Client: My binder covers a mostly helical face of the Vibrio replicative DNA helicase, where acidic and hydrophobic side chains mingle.

The target sequence: MSTADHKYAFDDMKESNPGYITAFVQKANAYLENDIDDSWVEEMLDELLPKHPDNIDLLGVYVSLQGVAGMLCNTVDAYQKICNAEPTFENRFSLAEALVESVEFDLFSLGSGTPKDIVIQTSKKSIQQSLMITEELTKETTDNNWRSLIDECIERAHQIKSQLTVL

The starting binder, a 72-residue minibinder: MSLHRYIADEYPNLTFEEFKKLAAELLGVDDPDDPEFVEFAKYLYFRYLRYQRELHRAKKLGGKSGRSARRR

Folding the sequences together gives this model.
């Protein structure tokens, strides 16, 4: 089924309908879980998310889509909004990881257009925020497996700090 | 099966240069230093690294919520 066919099916559900976003979110999550036509999900998000930029359910679909694509680095702003609304342990850890991965991707991509000074300045802020979050999370768990995952994120952040001092 | 996941399962812990050469070989790319291929390989390598971290997290958390995390 083409993306256009899915769009026609949802055009009968007016955006003012209270259930429209809920219906999309349920269908989109089912598609992503079953690896079905994520191009439709992406296309609908491109239309819906700008109209509802703080909708936590739409943001949830977005971070899931990026996760399927292997692009956690793109999820910083979305996870920040999710954490502002629902600051669970797992959401905050996901934000801390997204911040590190965003910096890793930006540093890996140096020379592709963005001025080096801007990349370094932005990266320092992101790493500081990630370290603040992981410091908090360390105090909130006694689970050795979670501590191990948090410590790995912290190590990645410190490696980036060292890298930033020699750029 | 996607290429980055295949490489992750068979060859963990590759550097980007090692990954790029292997990906070029598997895809039949003549020049692994071709700029268009290098940009593609960077995206693929980042997805390779993320996939390995998801496998590592699932191993660490499998008895708690790892199964649910893998289905997202």
């Amino acid at each position: 089924m083409s993306t256009a066919d899915h769009k026609y099916a949802f055009d009968d559900m007016k955006e003012s309908n209270p259930g429209y976003i809920t219906a999309f979110v349920q269908k989109a999550n089912a598609y992503l879980e079953n690896d079905i036509d994520d191009s439709w999900v992406e296309e609908m998000l491109d239309e819906l998310l700008p109209k509802h930029p703080d909708n936590i359910d739409l943001l949830g679909v977005y971070v899931s889509l990026q996760g399927v694509a292997g692009m956690l680095c793109n999820t910083v702003d979305a996870y920040q909004k999710i954490c502002n609304a629902e600051p669970t342990f797992e959401n905050r850890f996901s934000l801390a990881e997204a911040l590190v991965e965003s910096v890793e991707f930006d540093l890996f991509s140096l020379g592709s257009g963005t001025p080096k000074d801007i990349v370094i300045q932005t990266s320092k802020k992101s790493i500081q925020q990630s370290l603040m979050i992981t410091e908090e999370l360390t105090k909130e768990t006694t689970d050795n497996n979670w501590r191990s995952l948090i410590d790995e994120c912290i190590e990645r952040a410190h490696q980036i700090k060292s890298q930033l001092t020699v750029l | 099966m996607s290429l980055h996941r295949y490489i992750a399962d068979e060859y963990p812990n590759l550097t980007f240069e090692e990954f790029k050469k292997l990906a070029a070989e598997l895809l039949g790319v003549d020049d692994p230093d071709d700029p268009e291929f290098v940009e593609f390989a960077k995206y693929l390598y980042f997805r390779y690294l993320r996939y390995q971290r998801e496998l590592h997290r699932a191993k660490k958390l499998g008895g708690k919520s790892g199964r649910s995390a893998r289905r997202r």

Consultant: The binder lays its third helix across that face, with a loop trailing after it. All structures and binding outcomes here are computed, not measured. Each mutant is compared with the parent, the best design so far.

Client: What happens with F46V and R57E? Binder F46 rests on target C73, E101, E104 and F105, while R57 touches target F93 and forms a salt bridge with E97.

Consultant: The pair is predicted to be deleterious, and no reliable pose emerges. Valine probably leaves a gap, and glutamate may repel E97, but their effects cannot be separated.

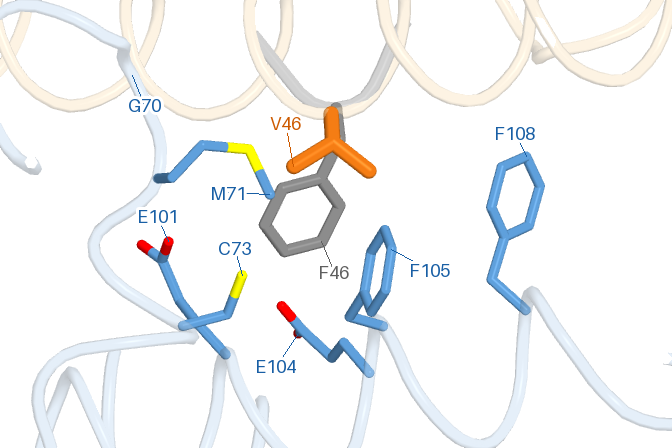
F46V overlaid on the parent's pose near target E101, E104 and F105, with the old side chain gray, the new one orange and target residues blue. Here and below, any dashes link polar atoms that lie close in one sampled model; the discussion ignores those that don't recur across predictions.

Client: And R53N with K60N? R53 pairs with target E101 and E104, close to R156. K60 hydrogen-bonds to target N145 and S148 and leans on L149.

Consultant: Predicted affinity decreases, and the binder's placement becomes uncertain. Asparagine is short and uncharged, so either mutation could put partners out of reach.

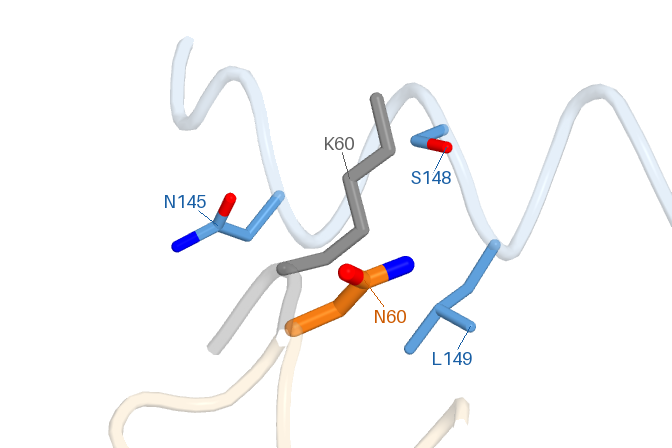
K60N beside target N145, S148 and L149.

Client: What about R53F alone, at that site beside target E101 and E104?

Consultant: It is inferior by the score, with no dependable pose. A phenyl ring cannot form salt bridges, which suggests this acidic patch needs a charged partner.

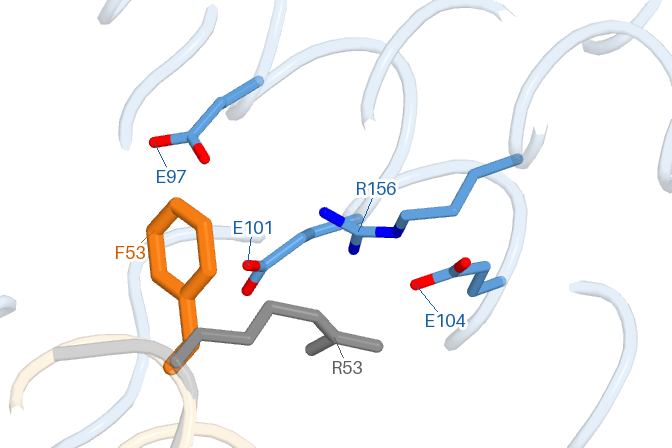
R53F overlaid on the parent's pose among target E97, E101, E104 and R156.

Client: How do K42E and H56Y fare? K42 lies against target F108, and H56 hydrogen-bonds to target E152.

Consultant: Together they lower predicted affinity and leave the pose unresolved. Added negative charge may suit this acidic target poorly, or tyrosine may be too long to keep the hydrogen bond.

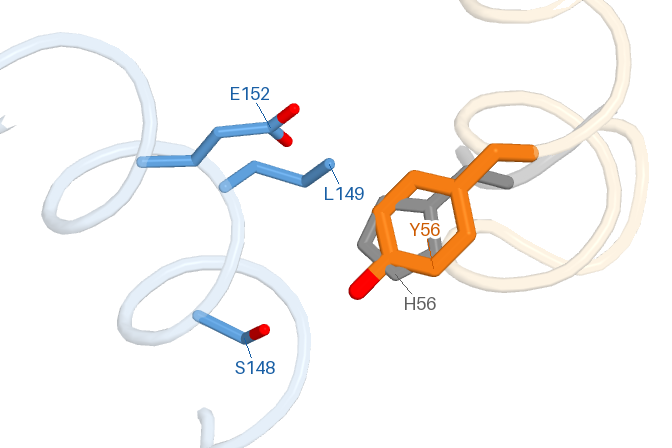
H56Y near target S148, L149 and E152.

Client: Take R71M, in the loop. R71 has no consistent contact with the target.

Consultant: That is predicted to be neutral. Methionine finds no steady partner either, and although binder R57 now touches target L149, the parent stays.

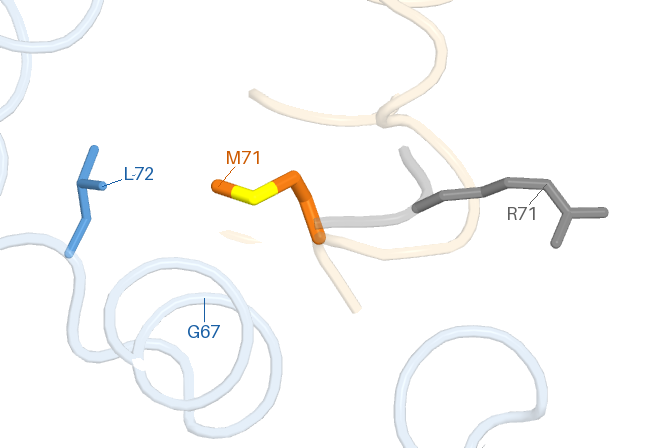
R71M near target G67 and L72, with the parent overlaid on the new pose.

Client: What does F16T do? In the second helix, F16 only grazes target F108.

Consultant: Predicted affinity increases, making this the new parent. The binder shifts: T16 and K20 settle against target F108, and K42 packs on target F105 and hydrogen-bonds to its backbone. Some contacts go, including binder R47's hydrogen bond to the backbone of target A69. The smaller side chain plausibly lets the binder close in around F108.

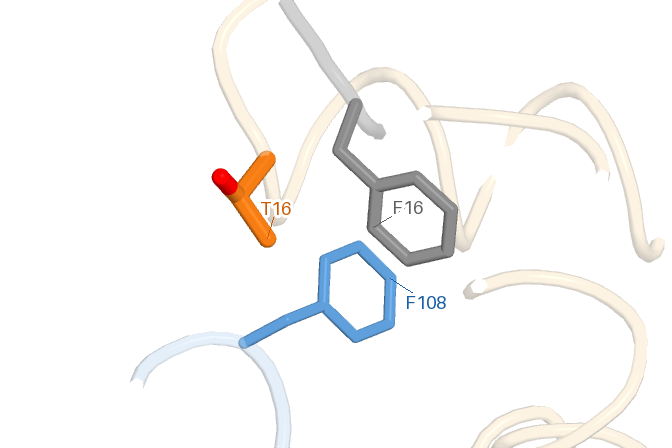
F16T beside target F108.

Client: And A69L? The binder's own A69, in the loop, has no lasting partner.

Consultant: Predicted affinity is essentially unchanged, so alanine stays. Leucine makes no steady contact either.

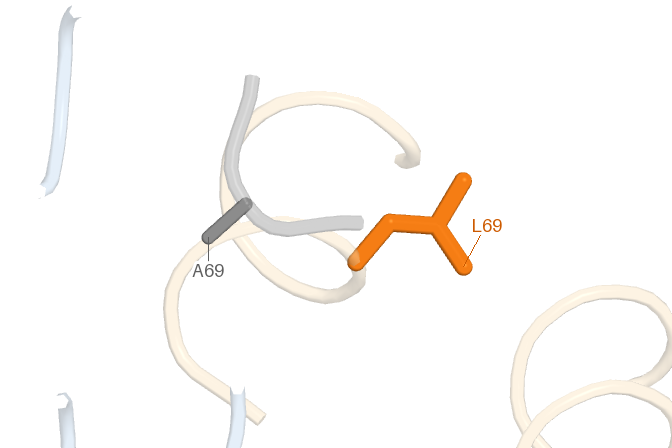
A69L with the parent overlaid on the new pose and no target residue near enough to draw.

Client: Consider R53K with L61K. R53 still pairs with target E101 and E104, and L61 sits on target W146 and L149.

Consultant: This mutant is far inferior by the score and has no trustworthy pose. Lysine at 61 would bring charge onto a hydrophobic patch, and at 53 it lacks arginine's broad hydrogen-bonding head. Either could be responsible.

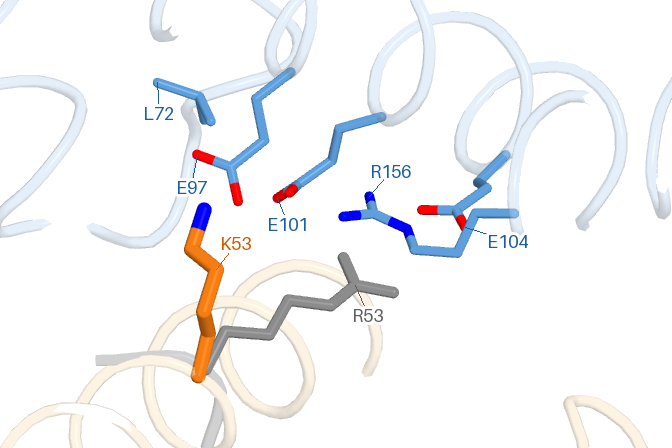
R53K overlaid on the parent's pose near target E97, E101, E104 and R156.

Client: What of L61Y with S68R? L61 covers target W146 and L149, whereas S68 touches nothing consistently.

Consultant: Predicted affinity falls sharply, and the model cannot place the binder with confidence. The patch may favor leucine's compact, nonpolar shape, though both mutants at 61 carry another mutation.

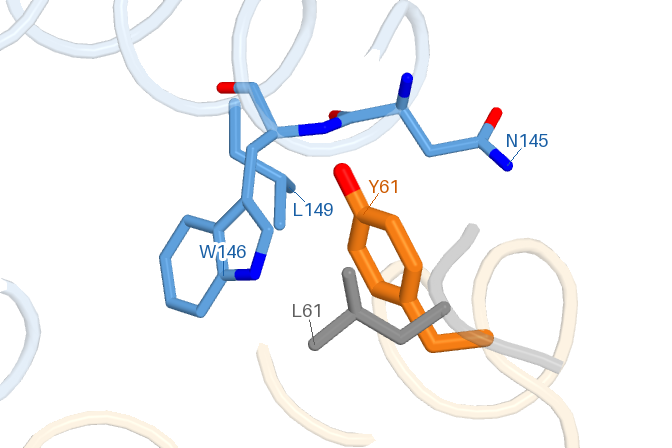
L61Y overlaid on the parent's pose by target N145, W146 and L149.

Client: How about R67N? This loop arginine just brushes target E33.

Consultant: It ties with the parent by the score and is not kept. The pose shifts, N67 makes a backbone hydrogen bond with target S64, and binder K42 reaches target S109, while K60 stops packing on target S148. These changes may cancel.

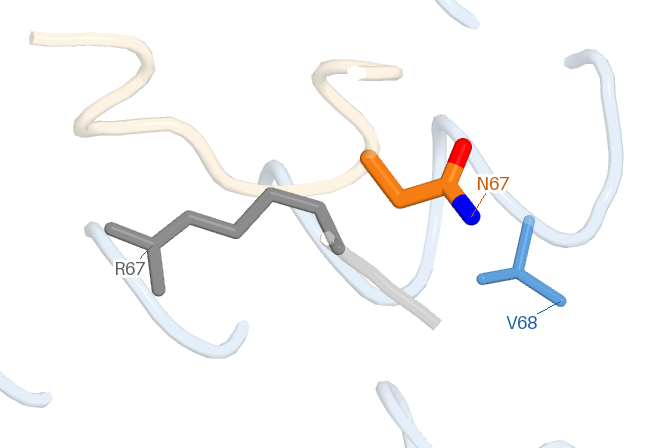
R67N near target V68, with the parent overlaid on the new pose.

Client: And Y43D? Y43, on the third helix, lies against target M71 and F105.

Consultant: That is predicted to be strongly deleterious, with no credible pose. Aspartate removes the ring and offers a charge to hydrophobic neighbors, a likely mismatch.

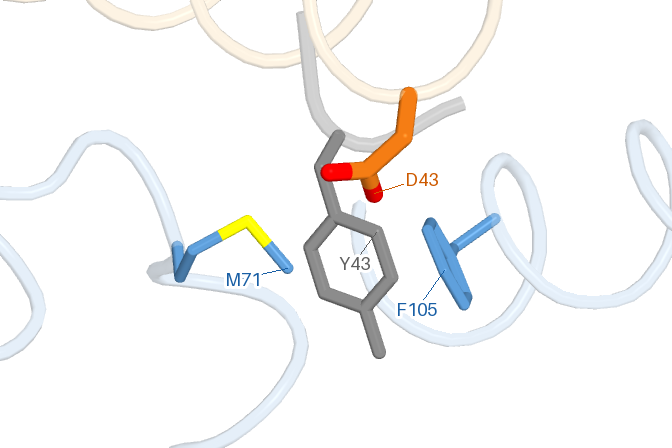
Y43D beside target M71 and F105.

Client: What about F46Y with G66D? F46 now contacts target E101, E104, F105 and F108, and G66 has no steady partner.

Consultant: The predicted loss of affinity is large, and the pose is in doubt. The hydroxyl might crowd a snug site, or aspartate might stiffen the loop and repel the acidic surface.

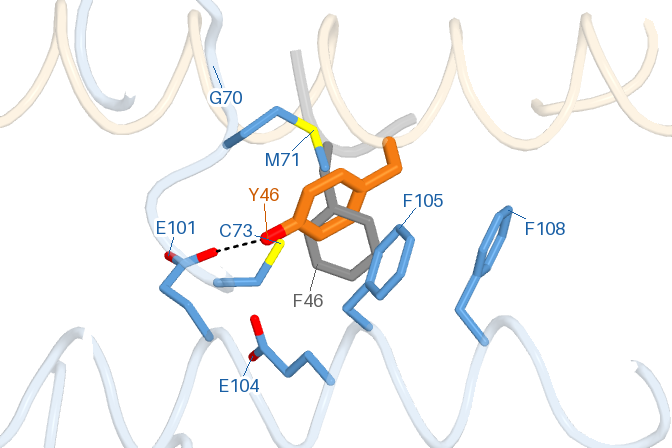
F46Y among target E101, E104, F105 and F108.

Client: What does R57S give? R57 still rests on target F93 and pairs with E97.

Consultant: By the score it is far inferior, and no convincing pose appears. Serine loses both the charge and the long carbon chain, and this mutant cannot tell us which matters.

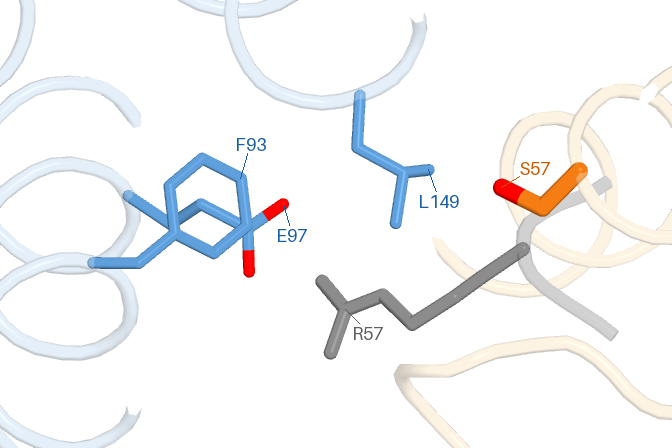
R57S near target F93, E97 and L149.

Client: Now R47K with A69F. Binder R47 touches target A69, while binder A69 still has no regular contact.

Consultant: The pair is predicted to be beneficial and becomes the parent. K47 keeps the same contact. F69 packs against target G60, V63, Y79 and I82, with a backbone hydrogen bond to Y79, and binder K42 gains target S109. The ring may anchor the loop in a hydrophobic site where leucine did not settle, but K47 could contribute too.

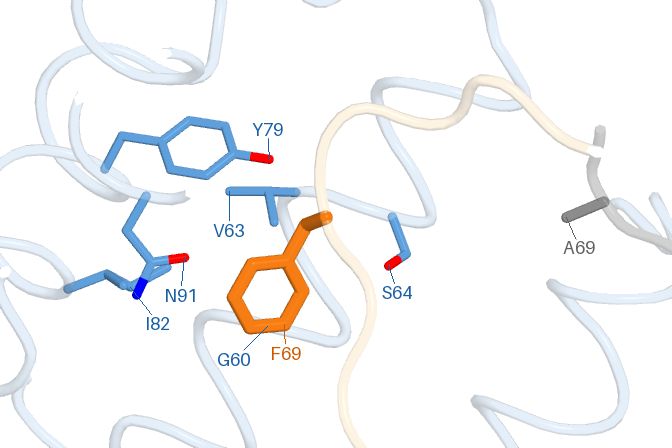
A69F among target G60, V63, Y79 and I82, with the parent overlaid on the new pose.

Client: And R57I, replacing the arginine that meets target F93 and E97?

Consultant: It is superior by the score and is carried forward. The pose shifts, and I57 packs on target L149. Binder R53 leaves target E101 and E104 for salt bridges with E97 and E152, plus a hydrogen bond to L149's backbone. So position 57 seems to need nonpolar bulk, which serine lacks, more than charge, especially when R53 can take over E97.

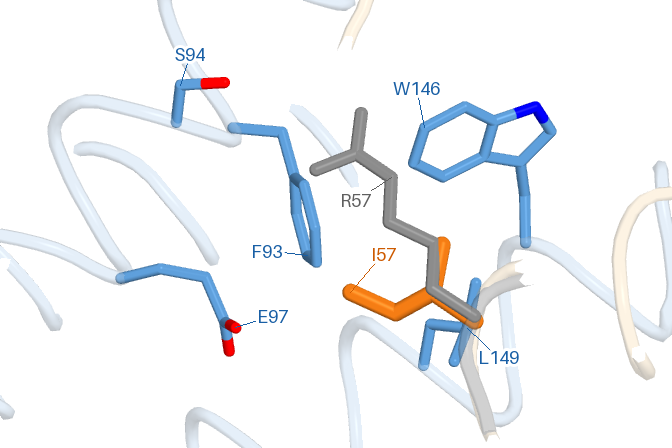
R57I near target F93, E97, W146 and L149.

Client: What about R71V? R71 now skims target N29 and E33.

Consultant: Predicted affinity holds level, and the parent stands. Valine makes no lasting contact, so those glancing touches probably add little.

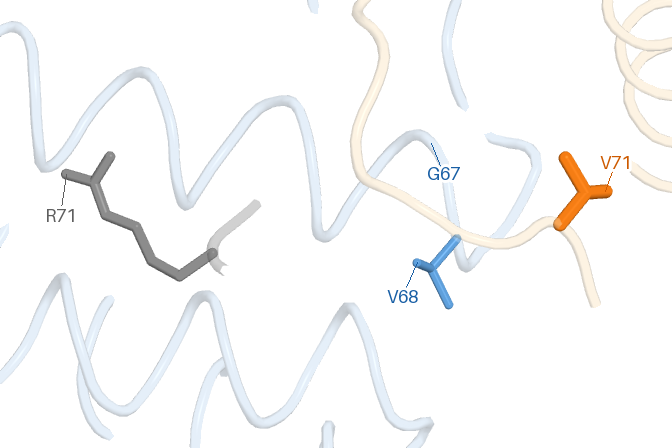
R71V near target G67 and V68, with the parent overlaid on the new pose.

Client: How do Y43H and S68G fare? Y43 lies on target M71 and F105, and S68 remains without a steady contact.

Consultant: Predicted affinity rises, and both join the parent. Histidine keeps a ring against M71 and F105. Binder G68 and G66 make backbone hydrogen bonds with target Y79 and S94, respectively. Binder R5 also pairs with target D35, and K47 touches target G70. Glycine's flexibility may help seat the loop, though neither mutation is tested alone.

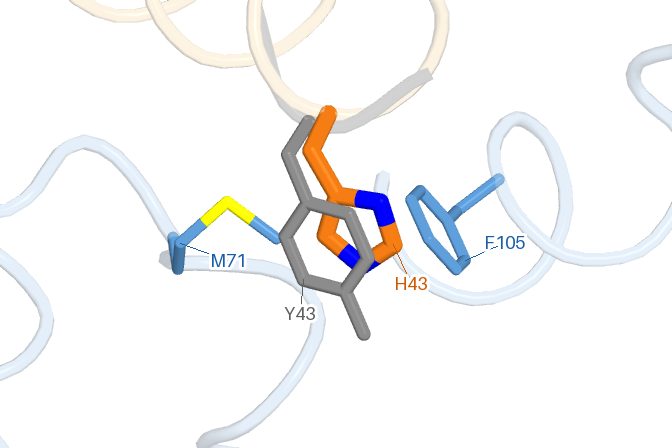
Y43H beside target M71 and F105.

Client: And R72F? The binder's terminal arginine has no stable contact.

Consultant: It is predicted to be deleterious. Phenylalanine gains no partner, and binder G66 loses its bond to target S94. The loop may be disturbed, but the contacts do not show how.

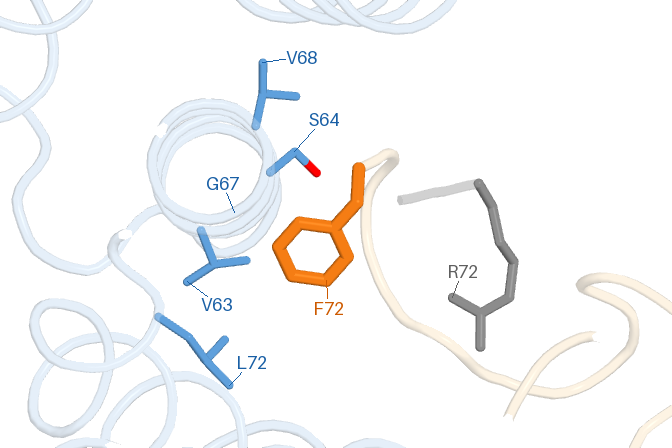
R72F near target V63, S64, V68 and L72, with the parent overlaid on the new pose.

Client: What about R67I together with R72F? R67 now pairs with target D35 and touches target G67, while R72 has no fixed partner.

Consultant: This mutant is inferior by the score. I67 gives up the salt bridge and hardly reaches target L32 and E33, F72 stays unengaged, and binder K47 loses target M71. R72F is already unfavorable alone, so R67I's share is unclear.

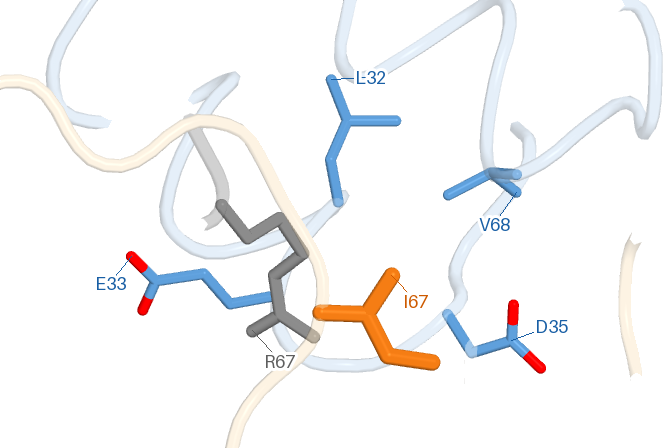
R67I near target L32, E33 and D35, with the parent overlaid on the new pose.

Client: Which design comes out best overall?

Consultant: The one carrying F16T, Y43H, R47K, R57I, S68G and A69F. It is far superior to the start by the score, and its interface is predicted with confidence.

Its sequence: MSLHRYIADEYPNLTTEEFKKLAAELLGVDDPDDPEFVEFAKHLYFKYLRYQRELHIAKKLGGKSGRGFRRR

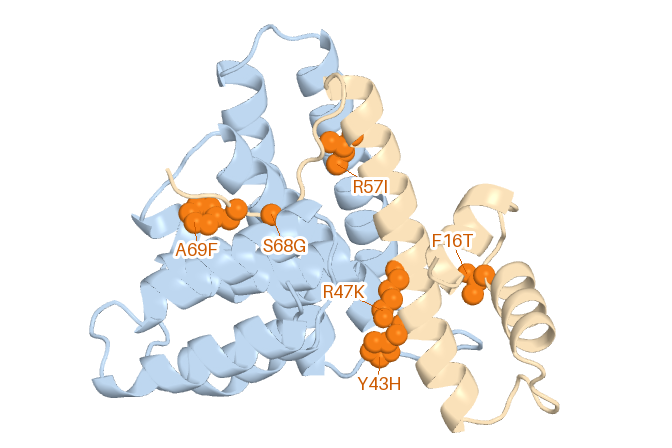
The final complex, with the target pale blue, the binder pale orange and side chains that differ from the start as orange spheres.

Client: So what does this target want from a binder?

Consultant: The predictions favor a helix with nonpolar contacts on either side of a positive center. At one end, rings at binder 43 and 46, with K42 and a small T16, cover target M71, F105 and F108. In the middle, binder R50 and R53 meet target E97, E101 and E152, though R50 is never varied. At the other end, binder I57 and L61 cover target L149 and W146, while H56 and K60 add hydrogen bonds.

In the loop, they favor phenylalanine at 69, finally resting on target I56, G60, I82 and N91, and glycines at 66 and 68, although the evidence comes from paired mutations. Position 71 tolerates methionine or valine.

They argue against aspartate at 43, serine at 57, and phenylalanine at 53 or 72. Less certainly, they also discourage adding acidic residues along this face or replacing F46 or L61.